The target is an EVE domain-containing protein from Mycolicibacterium.

Target sequence: MRIDLDTLGAWVIKCNPAVTELAPMVATGRANSSWCVAENYRTRLMAPGQQVVFWVSAHRQQGIWGAGTVTAAPAPVDGALRVGVCLPLLSRPVTAAELKVVPGLAGIEPLRAPQQSNPSWLHAGEWDLVAPLLSAAR

Starting antibody Fv, with its heavy chain (HC) and light chain (LC) each numbered sequentially: VH: QVQLQQPGADLVRPGVSVKLSCKASGYTFTGYAMNWVKQRPGQGLEWIGMIDPGEGGSRLSQKFKDKATLTVDKSSSTAYMQLSSPTSEDSAVYYCARRDHDTGTLDYWGQGTLVTVSA VL: DIVLTQSPASLTVSLGQRATISCRASKSLIIFGDNDLEWYQQKPGQPPKLLIYRASILQSGIPARFSGSGSRTDFTLTINPVEADDVATYYCQQSYSSPETFGGGTKLEIK

All structures and outcomes here are computed rather than measured, so read every effect on binding as a prediction.

## Trial 1: HC H101D

Problem: What happens when HC H101D puts an aspartate in place of a histidine in CDR-H3?

Solution: Predicted binding is reduced, and the starting antibody remains the working design. HC His101 rests against Ala58 in a target loop, whereas the aspartate variant cannot be placed reliably on the target. A short, charged side chain is probably a poor substitute for a ring lying against an alanine methyl group.

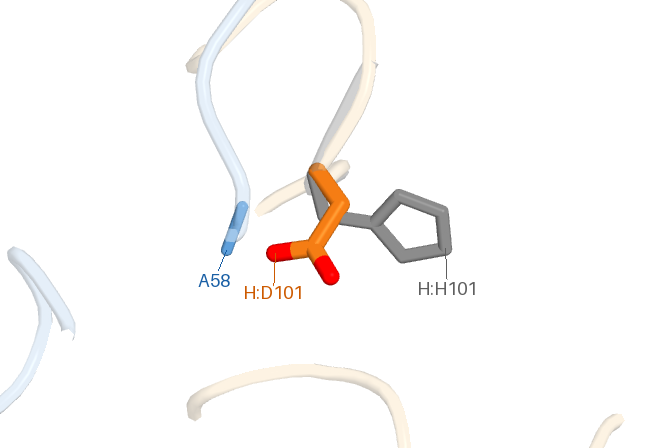
HC H101D overlaid on the earlier design's pose, with the old side chain in gray, the new one in orange and target Ala58 in blue. Throughout, dashed lines are the polar contacts of just the one model drawn; the text goes by what most predictions agree on, which may be fewer bonds.

## Trial 2: HC S58V

Problem: How does CDR-H2 respond to HC S58V, which trades a small polar side chain for a branched, nonpolar one?

Solution: The variant scores below the working design and is set aside. HC Ser58 only grazes target Ala18 and Val19, and with valine no dependable binding arrangement emerges. Such faint contacts do not explain the loss, though valine may suit the shape of the antibody loop less well.

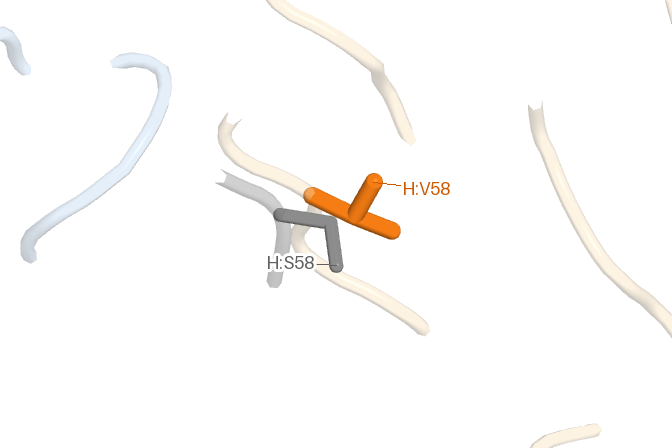
HC S58V, with no target residue near enough to be drawn.

## Trial 3: HC R59Q

Problem: What is the effect of HC R59Q, which replaces a CDR-H2 arginine with neutral glutamine?

Solution: This substitution is predicted to diminish binding, so arginine stays. HC Arg59 hydrogen-bonds to the backbone of target Pro17 and lies against Val19 and Glu21 in the same loop. The variant's position on the target is uncertain. Glutamine can also donate hydrogen bonds, but it may lack the reach to do so while covering this loop.

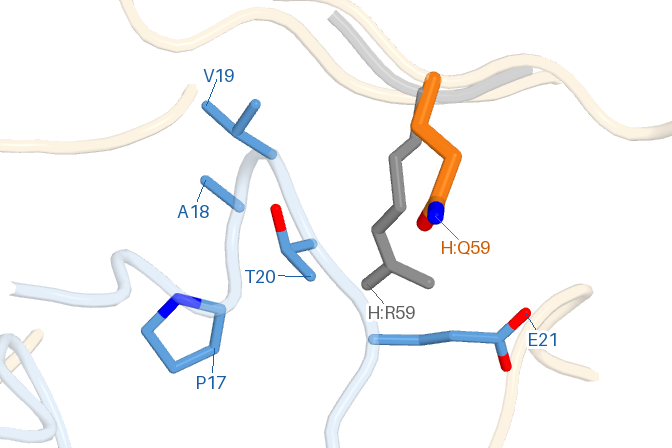
HC R59Q superimposed on the earlier design's pose, beside target Pro17 through Glu21.

## Trial 4: HC R59K

Problem: What if the same position takes a positively charged lysine, through HC R59K?

Solution: Lysine is also inferior by the score and is not kept. No trustworthy pose shows whether the bond to target Pro17 or the packing on Val19 and Glu21 survives. Taken with the glutamine result, this suggests that charge alone is not enough, and that the site favors arginine's long side chain and flat guanidinium group.

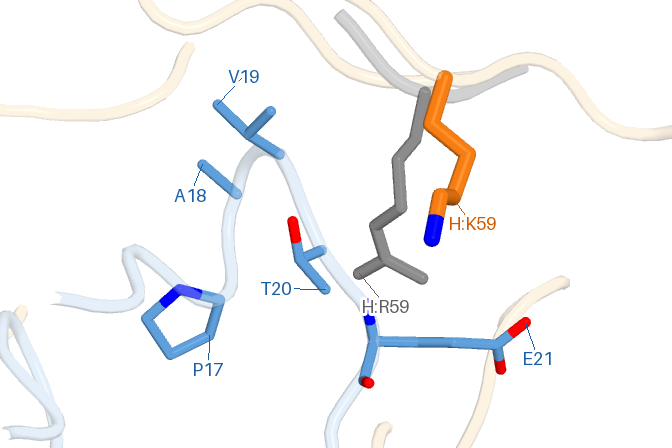
HC R59K overlaid on the earlier design's pose, with target Pro17 through Glu21.

## Trial 5: LC F32Y

Problem: What comes of adding a hydroxyl to an aromatic ring in CDR-L1 with LC F32Y?

Solution: Predicted binding is improved, and LC F32Y enters the working design. LC Phe32 sits against target Trp65, on a strand, and the loop residues Ser91, Arg92 and Pro93. Tyrosine preserves that packing and adds hydrogen bonds to the backbone of target Trp65 and Leu90. The gain probably comes from pairing with main-chain polar groups beside a surface the ring already fits.

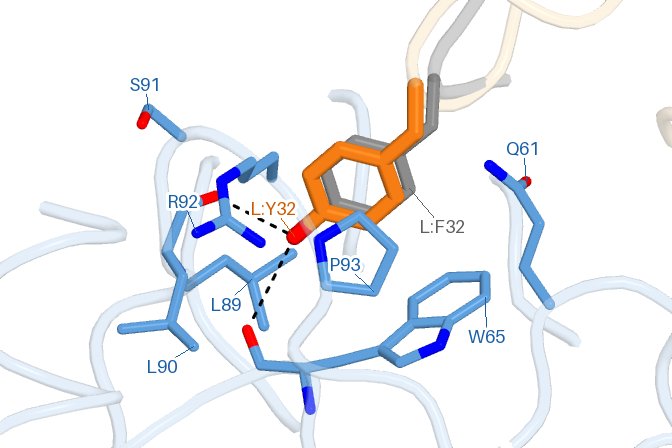
LC F32Y among target Gln61, Trp65 and Leu89 through Pro93.

## Trial 6: HC E55K

Problem: How does a charge reversal in CDR-H2, HC E55K, affect the design?

Solution: It scores far below the working design, which keeps its glutamate. HC Glu55 makes only glancing contact with target Asn16 and Val19, and the lysine variant has no well-defined placement. The contacts do not account for so large a drop. Longer-range electrostatics or an effect on the antibody loop may contribute.

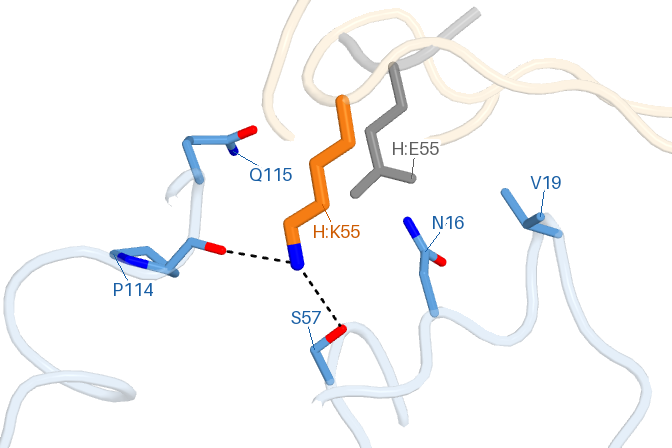
HC E55K with target Asn16, Val19, Ser57, Pro114 and Gln115.

## Trial 7: LC Y32V

Problem: What follows when LC Y32V exchanges the CDR-L1 tyrosine for a compact valine?

Solution: The variant is predicted to bind much more weakly, and tyrosine is retained. LC Tyr32 spans target Trp65 and Ser91 through Pro93 while bonding to the backbone of Trp65 and Leu90. With valine, the complex cannot be modelled with confidence. Valine has no hydroxyl and is probably too small to bridge the strand and the loop as a ring does.

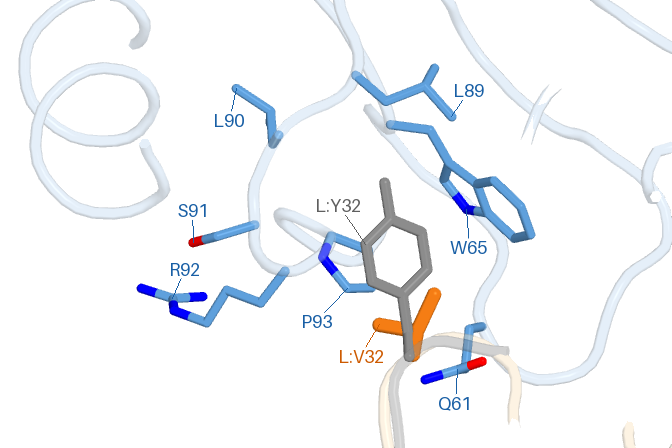
LC Y32V placed on the earlier design's pose, near target Gln61, Trp65 and Leu89 through Pro93.

## Trial 8: LC D36Q

Problem: How does the design fare with LC D36Q, which turns a CDR-L1 acid into a longer, neutral amide?

Solution: Predicted binding is sharply reduced, so the substitution is dropped. LC Asp36 forms a salt bridge with Arg60 in a target loop, and the glutamine variant finds no convincing pose. An amide cannot supply the negative charge that complements arginine, which is the likely reason for the loss.

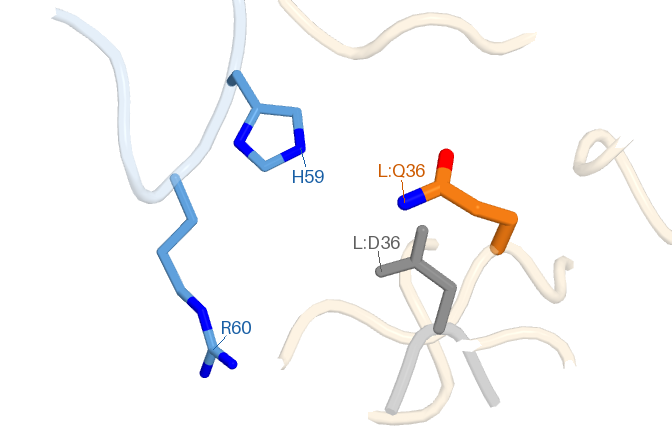
LC D36Q next to target His59 and Arg60.

## Trial 9: LC Y96W

Problem: What does a larger aromatic side chain in CDR-L3, introduced by LC Y96W, do?

Solution: It is markedly inferior by the score, and the working design stands. LC Tyr96 leans on Ala23 in a target helix, while the binding geometry with tryptophan is unresolved. The bulkier indole may not fit against the helix, although no reliable structure confirms a clash.

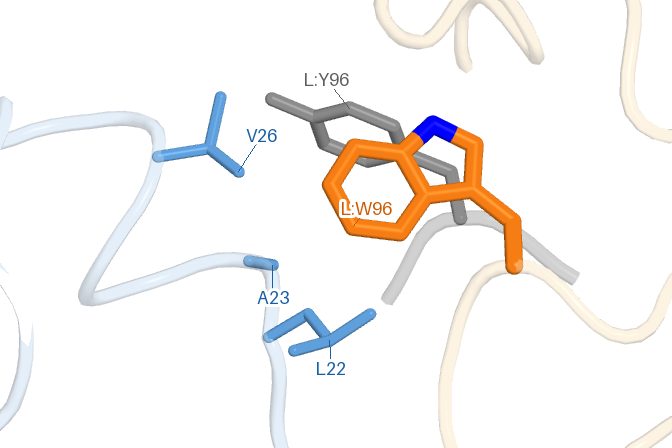
LC Y96W beside target Leu22, Ala23 and Val26.

## Trial 10: LC D34H

Problem: What results from LC D34H, a change from aspartate to histidine in CDR-L1?

Solution: The substitution is predicted to diminish binding greatly and is discarded. LC Asp34 only brushes target Arg60 and Gln61, and the histidine variant cannot be positioned with any certainty. Direct contact explains little here. Together with LC D36Q, however, the result suggests that negative charge near target Arg60 matters.

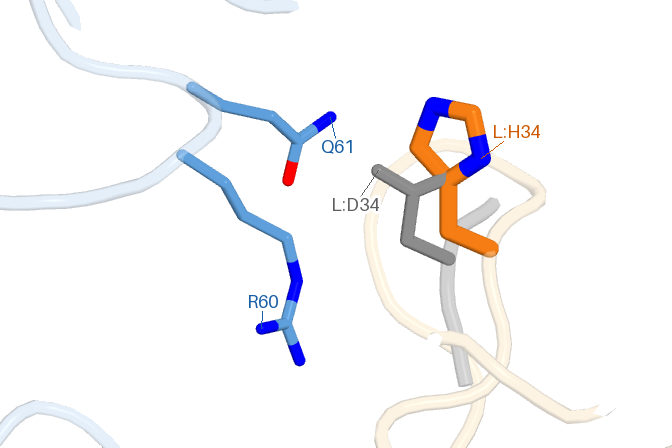
LC D34H superimposed on the earlier design's pose, with target Arg60 and Gln61.

## Trial 11: HC H101L

Problem: How does nonpolar leucine compare with the CDR-H3 histidine in HC H101L?

Solution: Leucine scores below histidine, which stays. In the working design, HC His101 touches target Ala58, and its backbone hydrogen-bonds to the backbone of target Arg60. Leucine keeps the Ala58 contact but loses that bond. Since aspartate also scores lower here, histidine's flat, polar ring may offer both packing and a favorable main-chain position.

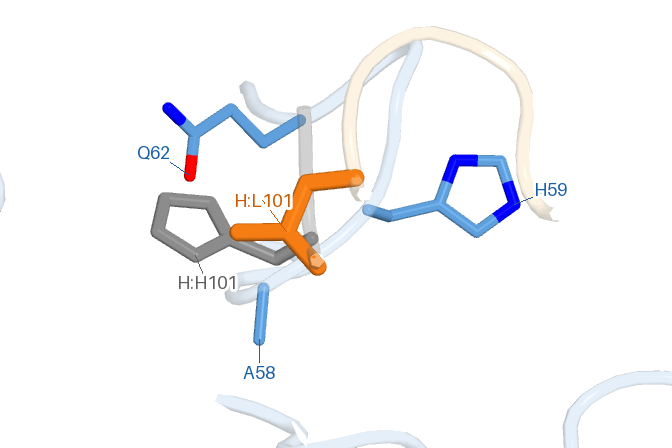
HC H101L with target Ala58, His59 and Gln62.

## Trial 12: LC I31M

Problem: What happens when LC I31M swaps a branched CDR-L1 side chain for a longer, flexible one?

Solution: The variant is predicted to bind more tightly and becomes the working design, with LC F32Y still in place. LC Ile31 contacts target Val26 and Trp65. Methionine keeps both and also reaches Leu22 and Ala23 on the target helix. Neighboring LC Tyr32 loses its hydrogen bond to the backbone of target Trp65, but the broader hydrophobic packing appears to outweigh that cost.

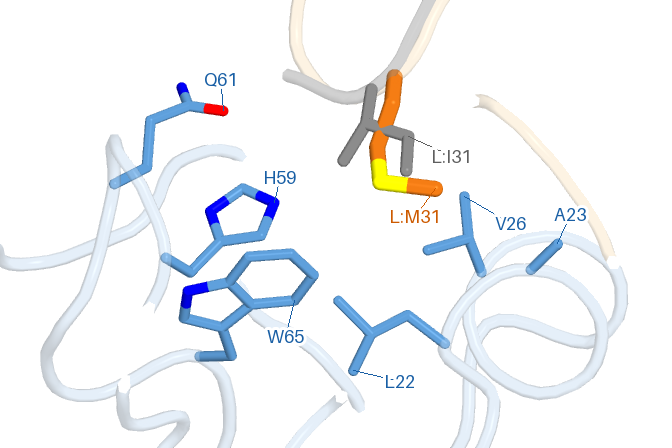
LC I31M among target Leu22, Ala23, Val26, His59, Gln61 and Trp65.

## Trial 13: HC P53T

Problem: What is the consequence of replacing a CDR-H2 proline with threonine in HC P53T?

Solution: The substitution is predicted to boost binding and joins the working design. Neither proline nor threonine makes consistent contact with the target, but HC Arg59 now also lies against target Thr20. The benefit is presumably indirect: removing proline's backbone constraint may let CDR-H2 settle more closely against the target loop.

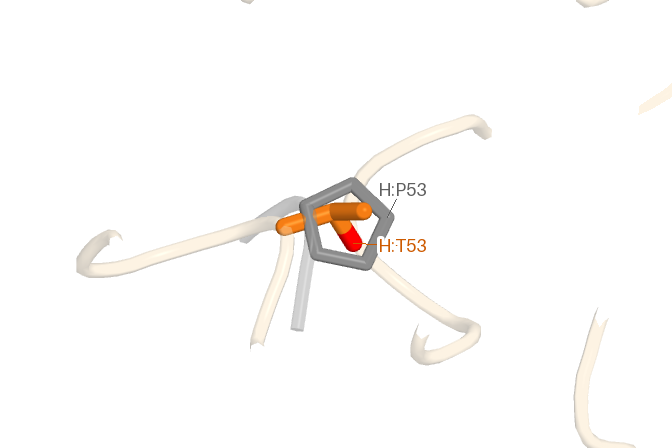
HC P53T, with no target residue close enough to appear.

## Trial 14: LC Y32F

Problem: With methionine now beside it, what does removing the tyrosine hydroxyl through LC Y32F do?

Solution: Predicted binding is reduced, so tyrosine remains. Phenylalanine still covers target Trp65, Ser91, Arg92 and Pro93, but the hydrogen bond to the backbone of target Leu90 is gone. Because the same packing partners persist, the comparison points to a contribution from the hydroxyl itself.

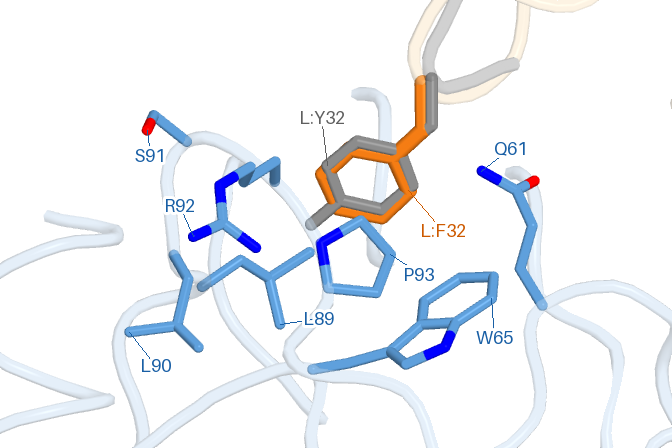
LC Y32F with target Gln61, Trp65 and Leu89 through Pro93.

## The resulting design

The best design overall carries HC P53T and LC I31M/F32Y. It scores far above the starting antibody, and its interface is predicted with moderate confidence.

Final sequence: VH: QVQLQQPGADLVRPGVSVKLSCKASGYTFTGYAMNWVKQRPGQGLEWIGMIDTGEGGSRLSQKFKDKATLTVDKSSSTAYMQLSSPTSEDSAVYYCARRDHDTGTLDYWGQGTLVTVSA VL: DIVLTQSPASLTVSLGQRATISCRASKSLIMYGDNDLEWYQQKPGQPPKLLIYRASILQSGIPARFSGSGSRTDFTLTINPVEADDVATYYCQQSYSSPETFGGGTKLEIK

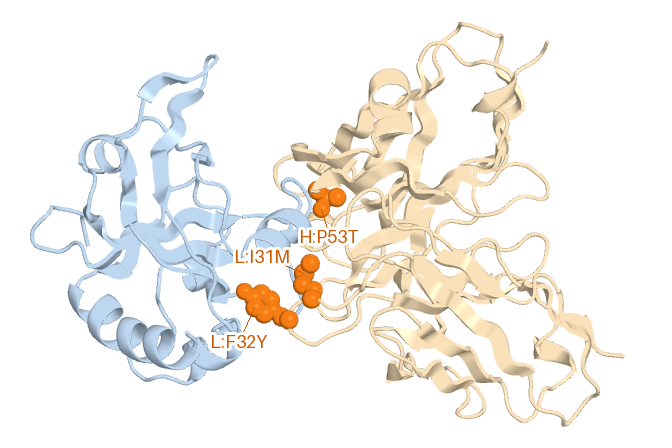
The whole final complex, with the target in pale blue, the binder in pale orange and the side chains that differ from the start as orange spheres.

## What this target wants

In CDR-L1, the predictions favor a flexible hydrophobic side chain beside an aromatic hydrogen-bond donor. LC Met31 covers target Leu22, Ala23, Val26 and Trp65, while LC Tyr32 lies across Trp65 and Ser91 through Pro93 and bonds to the Leu90 backbone. They also favor acids around target Arg60. LC Asp34 and Asp36 both form salt bridges with it in the final model, perhaps offsetting the like charge of nearby LC Arg54.

Along the target loop from Asn16 to Glu21, the preferred residue at HC 59 is arginine, with threonine at HC 53 apparently helping indirectly. Histidine is favored at HC 101, against target Ala58 and the Arg60 backbone, and tyrosine at LC 96, against target Ala23. HC Met50, HC Asp52 and LC Ser98 contact target Ala18, Asn16 and Glu21 respectively, though no trial tests them.

The predictions argue most strongly against losing the ring at LC 32, enlarging LC Tyr96 to tryptophan, or giving up the acids at LC 34, LC 36 and HC 55. They also disfavor valine at HC 58, so even a residue that hardly meets the target should not be assumed free to change.